How does an antibody grip a surface where charged and greasy groups sit side by side? This site on ubiquitin-like protein 5 mixes lysine, arginine and aspartate with alanine, leucine and tryptophan, so a binder has to cover nonpolar atoms without leaving buried charges unpaired.

The target sequence is: MIEVVCNDRLGKKVRVKCNTDDTIGDLKKLIAAQTGTRWNKIVLKKWYTIFKDHISLGDYEIHDGMNLELYYQ

The starting antibody Fv is: VH: EVQLVQSGAEVKKPGESLKISCKGSGYNFAEYNMGWVRQMPGKGLEWMGDIIPGFSLLYYSEKFKVQVTISADKSISTAYLQWSSLKASDTAMYYCARLPSGSSAAMEYWGQGTLVTVSS VL: DIVMTQTPLSLSVTPGQPASISCRSSQSLLNILGNNDLHWYLQKPGQSPQLLIYEASNRYEGVPDRFSGSGSGTDFTLKISRVEAEDVGVYYCMQDFGISFTFGQGTKVEIK

Structure prediction before any mutation:
Amino acid sequence: MIEVVCNDRLGKKVRVKCNTDDTIGDLKKLIAAQTGTRWNKIVLKKWYTIFKDHISLGDYEIHDGMNLELYYQ
Amino acid sequence: EVQLVQSGAEVKKPGESLKISCKGSGYNFAEYNMGWVRQMPGKGLEWMGDIIPGFSLLYYSEKFKVQVTISADKSISTAYLQWSSLKASDTAMYYCARLPSGSSAAMEYWGQGTLVTVSS
Amino acid sequence: DIVMTQTPLSLSVTPGQPASISCRSSQSLLNILGNNDLHWYLQKPGQSPQLLIYEASNRYEGVPDRFSGSGSGTDFTLKISRVEAEDVGVYYCMQDFGISFTFGQGTKVEIK
Repeated sequence: MIEVVCNDRLGKKVRVKCNTDDTIGDLKKLIAAQTGTRWNKIVLKKWYTIFKDHISLGDYEIHDGMNLELYYQ
Repeated sequence: EVQLVQSGAEVKKPGESLKISCKGSGYNFAEYNMGWVRQMPGKGLEWMGDIIPGFSLLYYSEKFKVQVTISADKSISTAYLQWSSLKASDTAMYYCARLPSGSSAAMEYWGQGTLVTVSS
Repeated sequence: DIVMTQTPLSLSVTPGQPASISCRSSQSLLNILGNNDLHWYLQKPGQSPQLLIYEASNRYEGVPDRFSGSGSGTDFTLKISRVEAEDVGVYYCMQDFGISFTFGQGTKVEIK
């Protein structure tokens, strides 16, 4: 169980408890549940990496307390 | 192969309750949005709402959100559309449709439809 | 809600002739990834709707190449290069840009 911090372009933070075995798609669904948005309209990135839905958080080496950039498409 | 099979036609009176079903097979039911679409006799298509069963994540059209309840039972791969008190104006064809697991919400798989007739 | 307006609402076509259906949205459907959140469906008489075109211009698997979609932003067009008897039915555009999805009113295509 880790907590990931997703920051939108307006500086708003979404804190999500999840597992490293979860996929990016699963994380997007958790974000959608907290924000009332649609998961398939969410883009998550860090630096120059846009995270792909089918890959796990662990495979991207996403760790507890990590900050991700949150965009809506 | 993906299949969506809906419950049979219903003839009801105003004030009665009703729950219709859509069973999805050939895919991981919990991962995909299941949507409900209404078509009144001789009229166009209206999106009513959808659910992701694995997350119990619900979206309702504002028009329908106080009129119907959308739910799902993952253990039997079945989505539901339910009225607590039917009106004659609920007479319509009701389709379920599966949304994709990607960025598009194009409805590529549709059930056969459930005709609901509400009359005195 | 995003309003979707189709024109014409009815179309009578001689077999083998082209048909064109317009769909206009009350706001842009172009998403941040550069795709348009606009889809086309056909409902043949007595049948469930079926997907024809997704994201404005992509033909769904198995859809004949006489069907094509175009447009961006607020103005979209479905074209049938040569209408066949099996193309009879009602054509709908739909947007999934918003949280709420909306369909156009439908365009009934008939053979005359």

All structures and binding effects described here come from computed predictions rather than measurements. HC and LC mark the antibody's heavy and light chains, residues with neither label belong to the target, and numbering is sequential along each chain.

At the start, HC Asp50 forms a salt bridge with Arg38, while LC Asp37 and LC Asp96 pair with Lys41. CDR-H2 lies against the helix carrying Lys29, and CDR-L1 meets the terminal Gln73.

## Candidate 1

Could HC Phe55→Tyr with HC Leu99→Phe give the binder a tighter hold on the target? No, the predicted hold stays similar to the start's.

In CDR-H2, HC Phe55 rests against Asp26, Lys29 and Leu30. Tyrosine keeps the Lys29 contact and trades the other packing for a hydrogen bond to Asp26, perhaps an even exchange. In CDR-H3, HC Phe99 grazes Arg38 where leucine has no lasting contact, and HC Ser101 settles against Trp39.

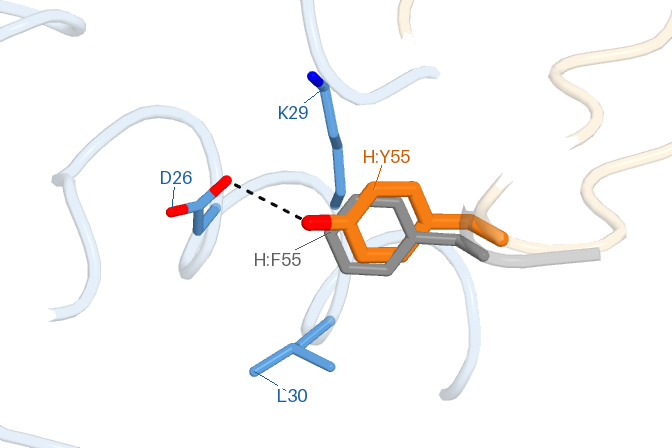
HC Phe55→Tyr is shown with the old side chain in gray, the new one in orange, and target Asp26, Lys29 and Leu30 in blue. Here and below, any dashes link polar atoms that lie close in one sampled model; the text goes by what most predictions agree on, which may be fewer bonds.

## Candidate 2

Would a variant with HC Tyr59→Phe and LC Ile32→Val bind better or worse than the best design so far? Worse, by prediction.

HC Tyr59 in CDR-H2 lies against Thr37 and Arg38 and hydrogen-bonds to the Thr37 backbone, while LC Ile32 touches Gln73. Losing the tyrosine hydroxyl is a plausible cost, but the mutations come together and the variant cannot be placed reliably on the target.

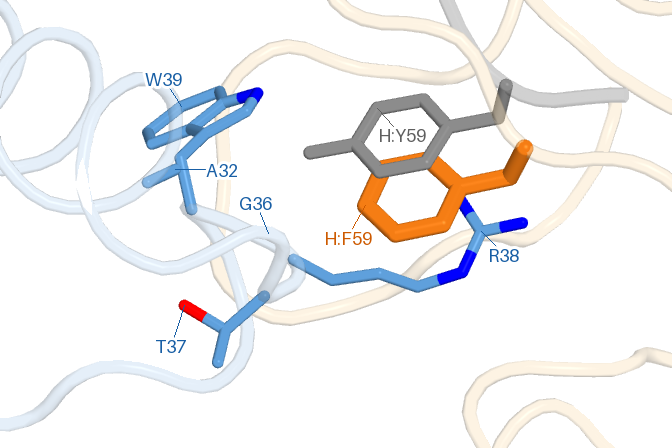
HC Tyr59→Phe is shown near target Gly36, Thr37 and Arg38.

## Candidate 3

Would HC Gly102→Ser with LC Phe101→Trp be preferred over the best design so far? No, neither design is predicted to bind better.

Serine in CDR-H3 skims Trp39 and Asn40 as glycine does, adding only a faint contact with Asp53. In CDR-L3, tryptophan takes over phenylalanine's packing against Arg38, suggesting that either aromatic face suits the arginine.

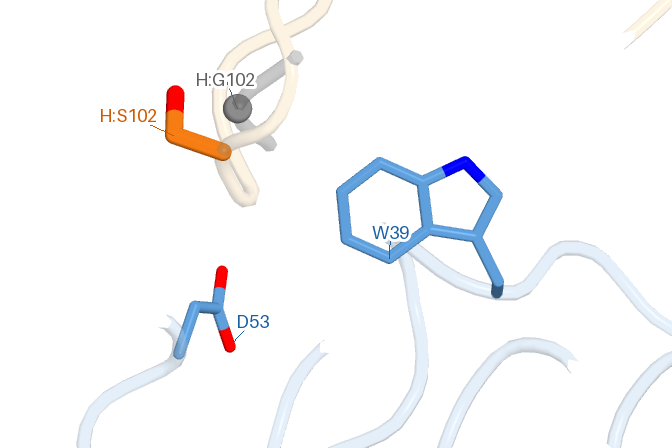
HC Gly102→Ser is shown beside target Trp39 and Asp53.

## Candidate 4

Is binding gained or reduced with HC Ser104→Asn? Neither; computed binding is about unchanged.

This CDR-H3 serine has no stable partner on the target, and asparagine only just reaches Asn40. A hydrogen bond also appears between LC Asn31 and Gln73, without evident benefit.

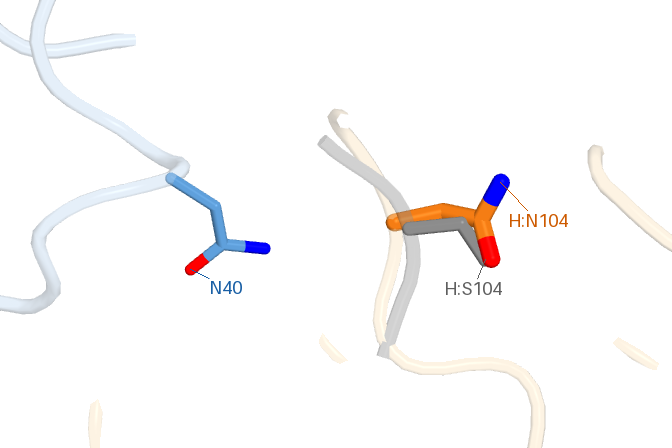
HC Ser104→Asn is shown beside target Asn40.

## Candidate 5

With HC Ser101→Gly and LC Ile32→Thr, does the binder become less sticky toward the target? No, it is predicted to be about equally sticky.

HC position 101 only brushes Trp39 with either residue, and HC Asn33 gains a hydrogen bond to that tryptophan. Threonine, branched like isoleucine, preserves the CDR-L1 packing against Gln73, which apparently does not require a purely nonpolar partner.

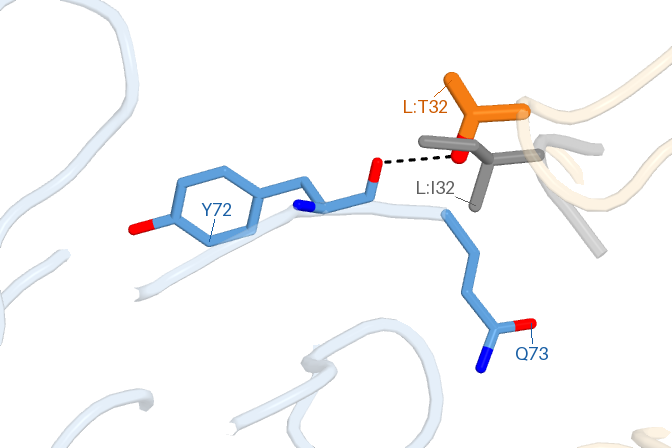
LC Ile32→Thr is shown with target Tyr72 and Gln73.

## Candidate 6

Is a variant with HC Asn33→Asp and HC Ser101→Tyr better, worse or the same for binding, compared with the best design so far? About the same, in the prediction.

Both original residues make only glancing contacts. The CDR-H1 aspartate now hydrogen-bonds to Trp39, while the tyrosine hydrogen-bonds to Thr23 and lies against Gly25, Asp53 and His54. The cost of stripping water from these polar groups may offset the wider footprint.

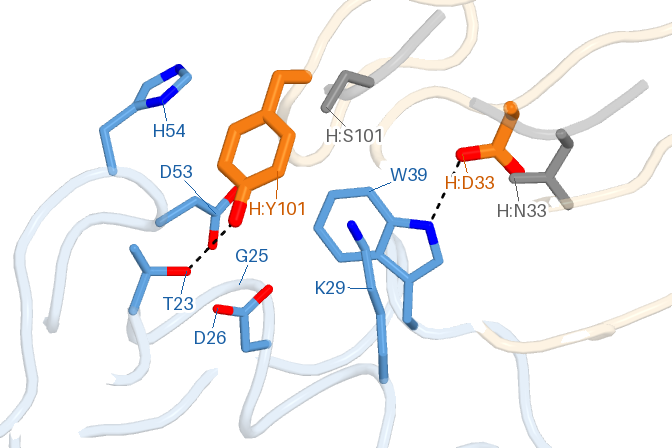
HC Ser101→Tyr and HC Asn33→Asp are shown with target Thr23, Gly25, Trp39, Asp53 and His54.

## Candidate 7

Could LC Ile99→Phe tighten the binder's hold? No, a looser hold is predicted.

LC Ile99 in CDR-L3 makes a backbone hydrogen bond to Arg38. Phenylalanine has the same backbone groups, so its side chain may be disturbing how the loop sits, but there is no dependable model of the complex to confirm this.

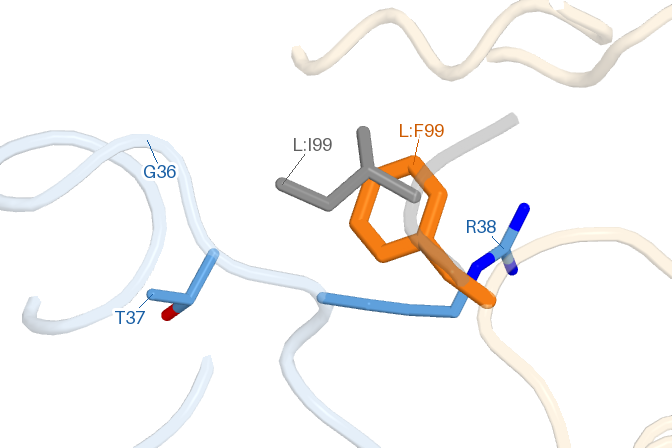
LC Ile99→Phe is shown near target Gly36, Thr37 and Arg38.

## Candidate 8

Would the HC Ser103→Pro variant bind better or worse than the best design so far? Neither; it is expected to bind about the same.

Serine lightly touches Asn40 and Gln73, whereas proline makes a backbone hydrogen bond to Asn40. CDR-H3 seems to accept the stiffer backbone without profiting from it.

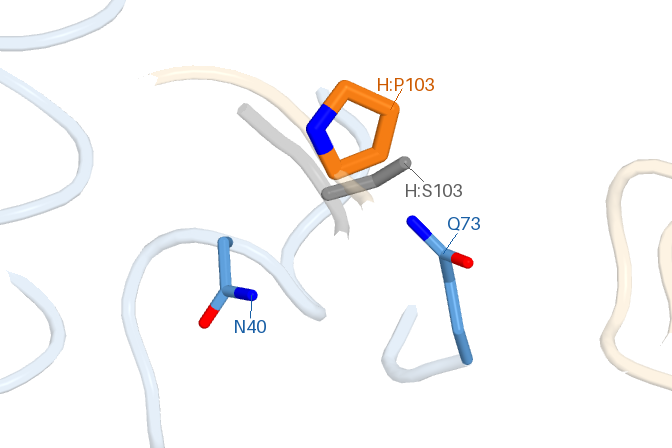
HC Ser103→Pro is shown with target Asn40 and Gln73.

## Candidate 9

Would HC Gly102→Glu with LC Ile99→Tyr be preferred for engaging the target? No, predicted binding roughly matches the best design so far.

Glutamate reaches beyond glycine's faint contacts to pack against His54 and hydrogen-bond to it. Tyrosine keeps the backbone bond to Arg38 and adds packing there. Elsewhere, HC Asn33 bonds to Trp39, LC Asn31 bonds to Gln73, and LC Leu33 meets Val43.

These additions do not explain the level result. Ring size alone also may not account for candidate 7, although here the glutamate could be masking a cost.

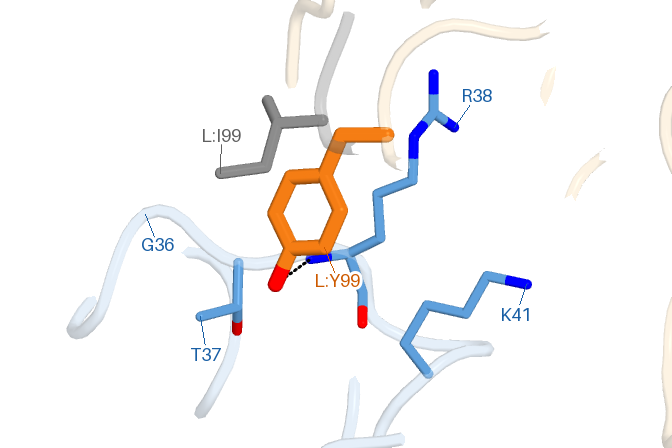
LC Ile99→Tyr is shown near target Thr37, Arg38 and Lys41.

## Candidate 10

Is binding gained or reduced with HC Asn33→Tyr and HC Tyr59→Asp? It is greatly reduced, according to the prediction.

HC Asn33 sits at the edge of Arg38 and Trp39, where a ring might crowd them. Aspartate is probably too short to reproduce HC Tyr59's packing and its bond to the Thr37 backbone. No trustworthy bound arrangement emerges, and either mutation could be responsible.

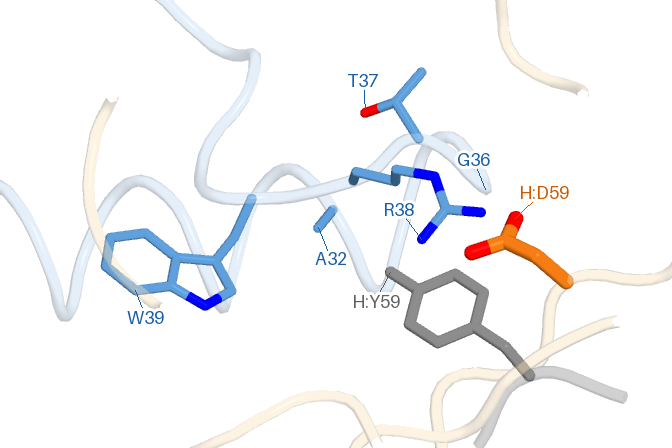
HC Tyr59→Asp is shown near target Thr37, Arg38 and Trp39.

## Candidate 11

With HC Phe55→Leu and LC Ile99→Phe, does the binder become less sticky? Yes, it is predicted to be less sticky.

Leucine removes the flat ring covering Asp26, Lys29 and Leu30, and the new contacts are uncertain. Because the LC mutation beside Arg38 is already unfavorable alone, leucine cannot be assigned the loss.

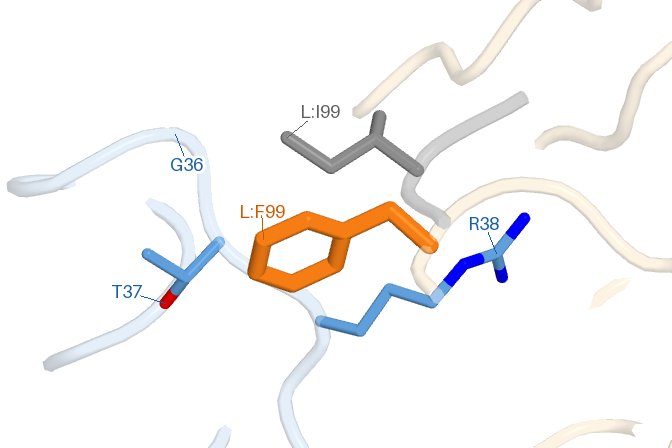
LC Ile99→Phe is shown alongside target Gly36, Thr37 and Arg38.

## Candidate 12

Is the HC Gly102→Gln variant better, worse or the same as the best design so far? Its computed binding is about the same.

Like serine earlier, glutamine keeps glycine's light contacts with Trp39 and Asn40 and brushes Asp53. This position seems to have room to spare.

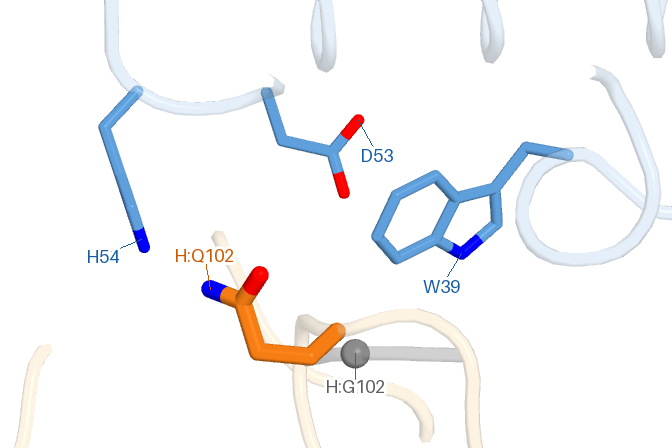
HC Gly102→Gln is shown with target Trp39, Asp53 and His54.

## Candidate 13

Could HC Ile52→Pro with HC Leu99→Ala give a tighter hold? No, the predicted hold is looser.

HC Ile52 presses against Lys29, while HC Leu99 has no persistent target contact. Proline might distort CDR-H2, or alanine might leave CDR-H3 less supported. The modelled complex is too uncertain to distinguish these possibilities.

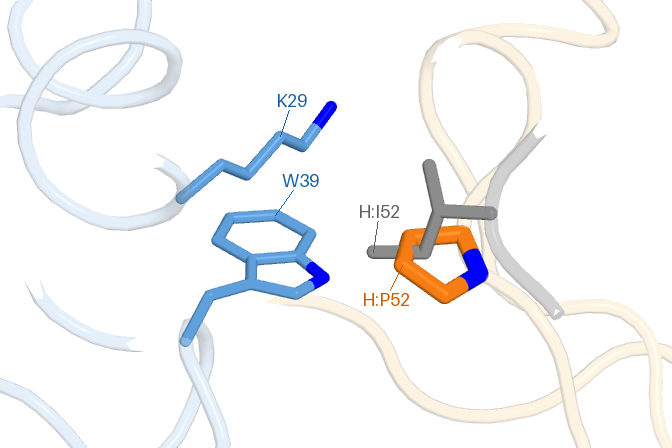
HC Ile52→Pro is shown beside target Lys29 and Trp39.

## Candidate 14

Would a variant with HC Glu31→Lys and HC Pro100→Thr bind better or worse than the best design so far, still the starting antibody? Better, by prediction, and both mutations are carried forward.

In CDR-H1, lysine keeps glutamate's backbone hydrogen bond to Lys29 and adds a salt bridge with Asp26. Replacing a like charge with an opposite one plausibly helps. HC position 100 has no steady contact before or after, but removing proline could relax CDR-H3, so the credit cannot be divided.

HC Asn33 also bonds to Trp39, LC Asn31 bonds to Gln73, and LC Leu33 shifts from Gln73 to Val43.

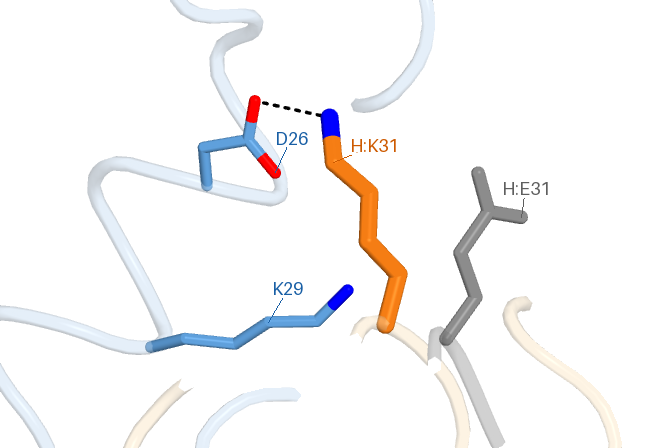
HC Glu31→Lys is shown with target Asp26 and Lys29.

## Candidate 15

Would the HC Ile52→Val variant be preferred over the best design so far? Yes, it is predicted to bind better, and valine is kept.

In candidate 14, this CDR-H2 isoleucine touches both Lys29 and Trp39. Valine, one carbon smaller, retains only Lys29, while LC Leu33 regains Gln73. The smaller side chain may let the surfaces settle together more easily, though the contacts alone do not establish why.

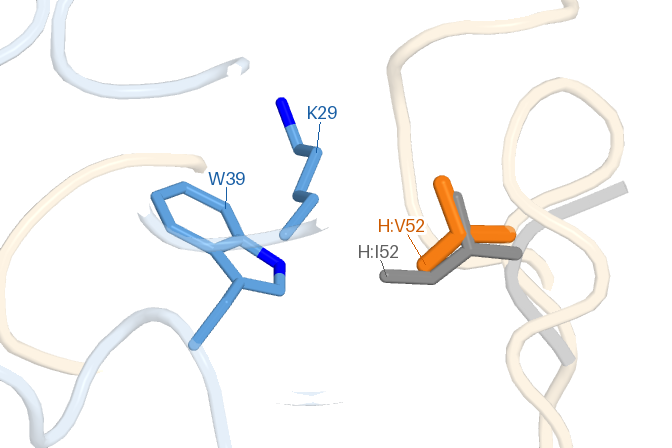
HC Ile52→Val is shown beside target Lys29 and Trp39.

## Candidate 16

Is binding gained or reduced with HC Phe55→Asp and LC Phe97→Gln? Predicted binding falls far below that of candidate 15, the best design so far.

Aspartate still touches Lys29 and forms a salt bridge with it, but gives up the ring's packing against Asp26 and Leu30. HC Lys31 loses its backbone bond to Lys29, HC Val52 its packing there, and HC Asn33 its bond to Trp39. In CDR-L3, LC position 97 swaps a faint contact with Lys41 for one with Gln73, while LC Ile32 gains Val43.

A new charge pair apparently cannot repay this wider disruption, to which either mutation may contribute.

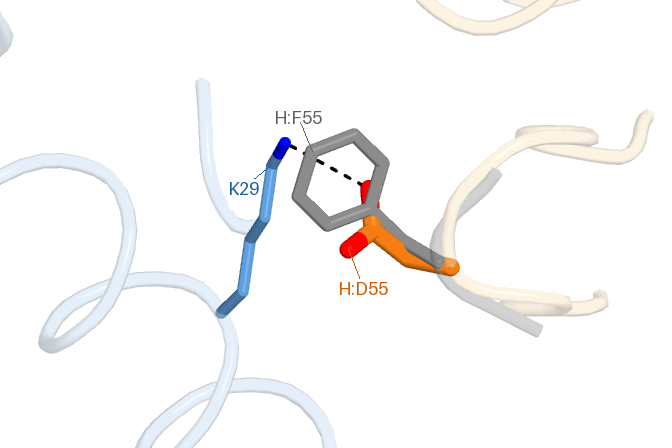
HC Phe55→Asp is shown near target Lys29, with the old binder laid onto the new pose.

## Candidate 17

With HC Leu57→Tyr, does the binder become less sticky than the best design so far? Yes, it is predicted to be less sticky, so leucine stays.

This CDR-H2 leucine fits against Lys29, Ala32 and Ala33. Tyrosine keeps Ala32, reaches Arg38 and Trp39, and hydrogen-bonds to the Trp39 backbone, while HC Tyr59 gains packing and a hydrogen bond at the Gly36 backbone. The lost nonpolar fit against the helix seems to matter more than these additions.

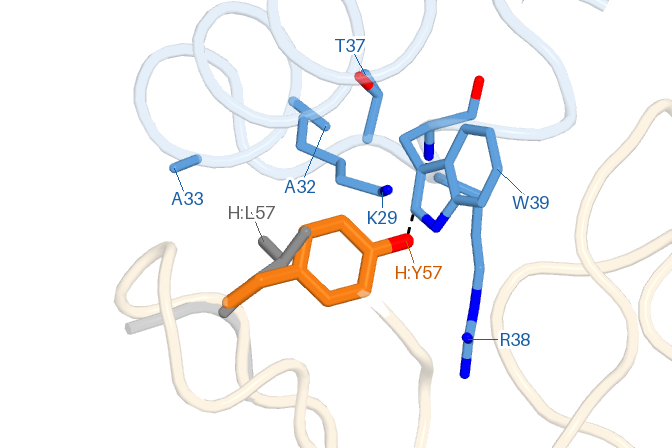
HC Leu57→Tyr is shown with target Lys29, Ala32, Ala33, Arg38 and Trp39.

## What the target asks of a binder

The best design overall is candidate 15, carrying HC Glu31→Lys, HC Ile52→Val and HC Pro100→Thr. It is predicted to bind far better than the start, with moderate confidence in the modelled interface.

Its sequence is: VH: EVQLVQSGAEVKKPGESLKISCKGSGYNFAKYNMGWVRQMPGKGLEWMGDIVPGFSLLYYSEKFKVQVTISADKSISTAYLQWSSLKASDTAMYYCARLTSGSSAAMEYWGQGTLVTVSS VL: DIVMTQTPLSLSVTPGQPASISCRSSQSLLNILGNNDLHWYLQKPGQSPQLLIYEASNRYEGVPDRFSGSGSGTDFTLKISRVEAEDVGVYYCMQDFGISFTFGQGTKVEIK

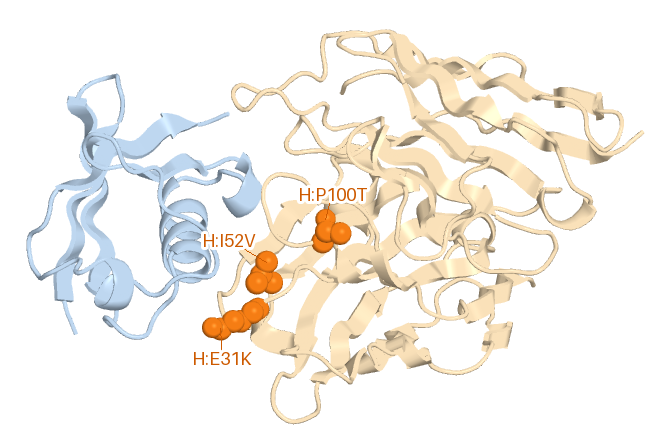
The whole final complex is shown with the target in pale blue, the binder in pale orange, and side chains that differ from the start as orange spheres.

The predictions favor matched charges around a closely fitted CDR-H2. The preferred design pairs HC Lys31, introduced together with HC Thr100, with Asp26. It also keeps HC Asp50 opposite Arg38, and LC Asp37 and LC Asp96 opposite Lys41, although no candidate varies these acids.

Along the helix and its adjoining loop, the favored side chains are a small branched valine at HC 52, an aromatic ring at HC 55, leucine at HC 57 and a hydrogen-bonding tyrosine at HC 59. An aromatic ring at LC 101 and the backbone at LC 99 engage Arg38, while CDR-L1 covers Val43 and Gln73. HC positions 101 to 104 tolerate the substitutions tried but offer no clear gain.

The predictions argue against tyrosine at HC 57 and phenylalanine at LC 99. Paired mutations also suggest caution with proline at HC 52, aspartate at HC 55, tyrosine at HC 33 and replacement of HC Tyr59. On this surface, an extra hydrogen bond or salt bridge is not expected to help if it costs existing packing.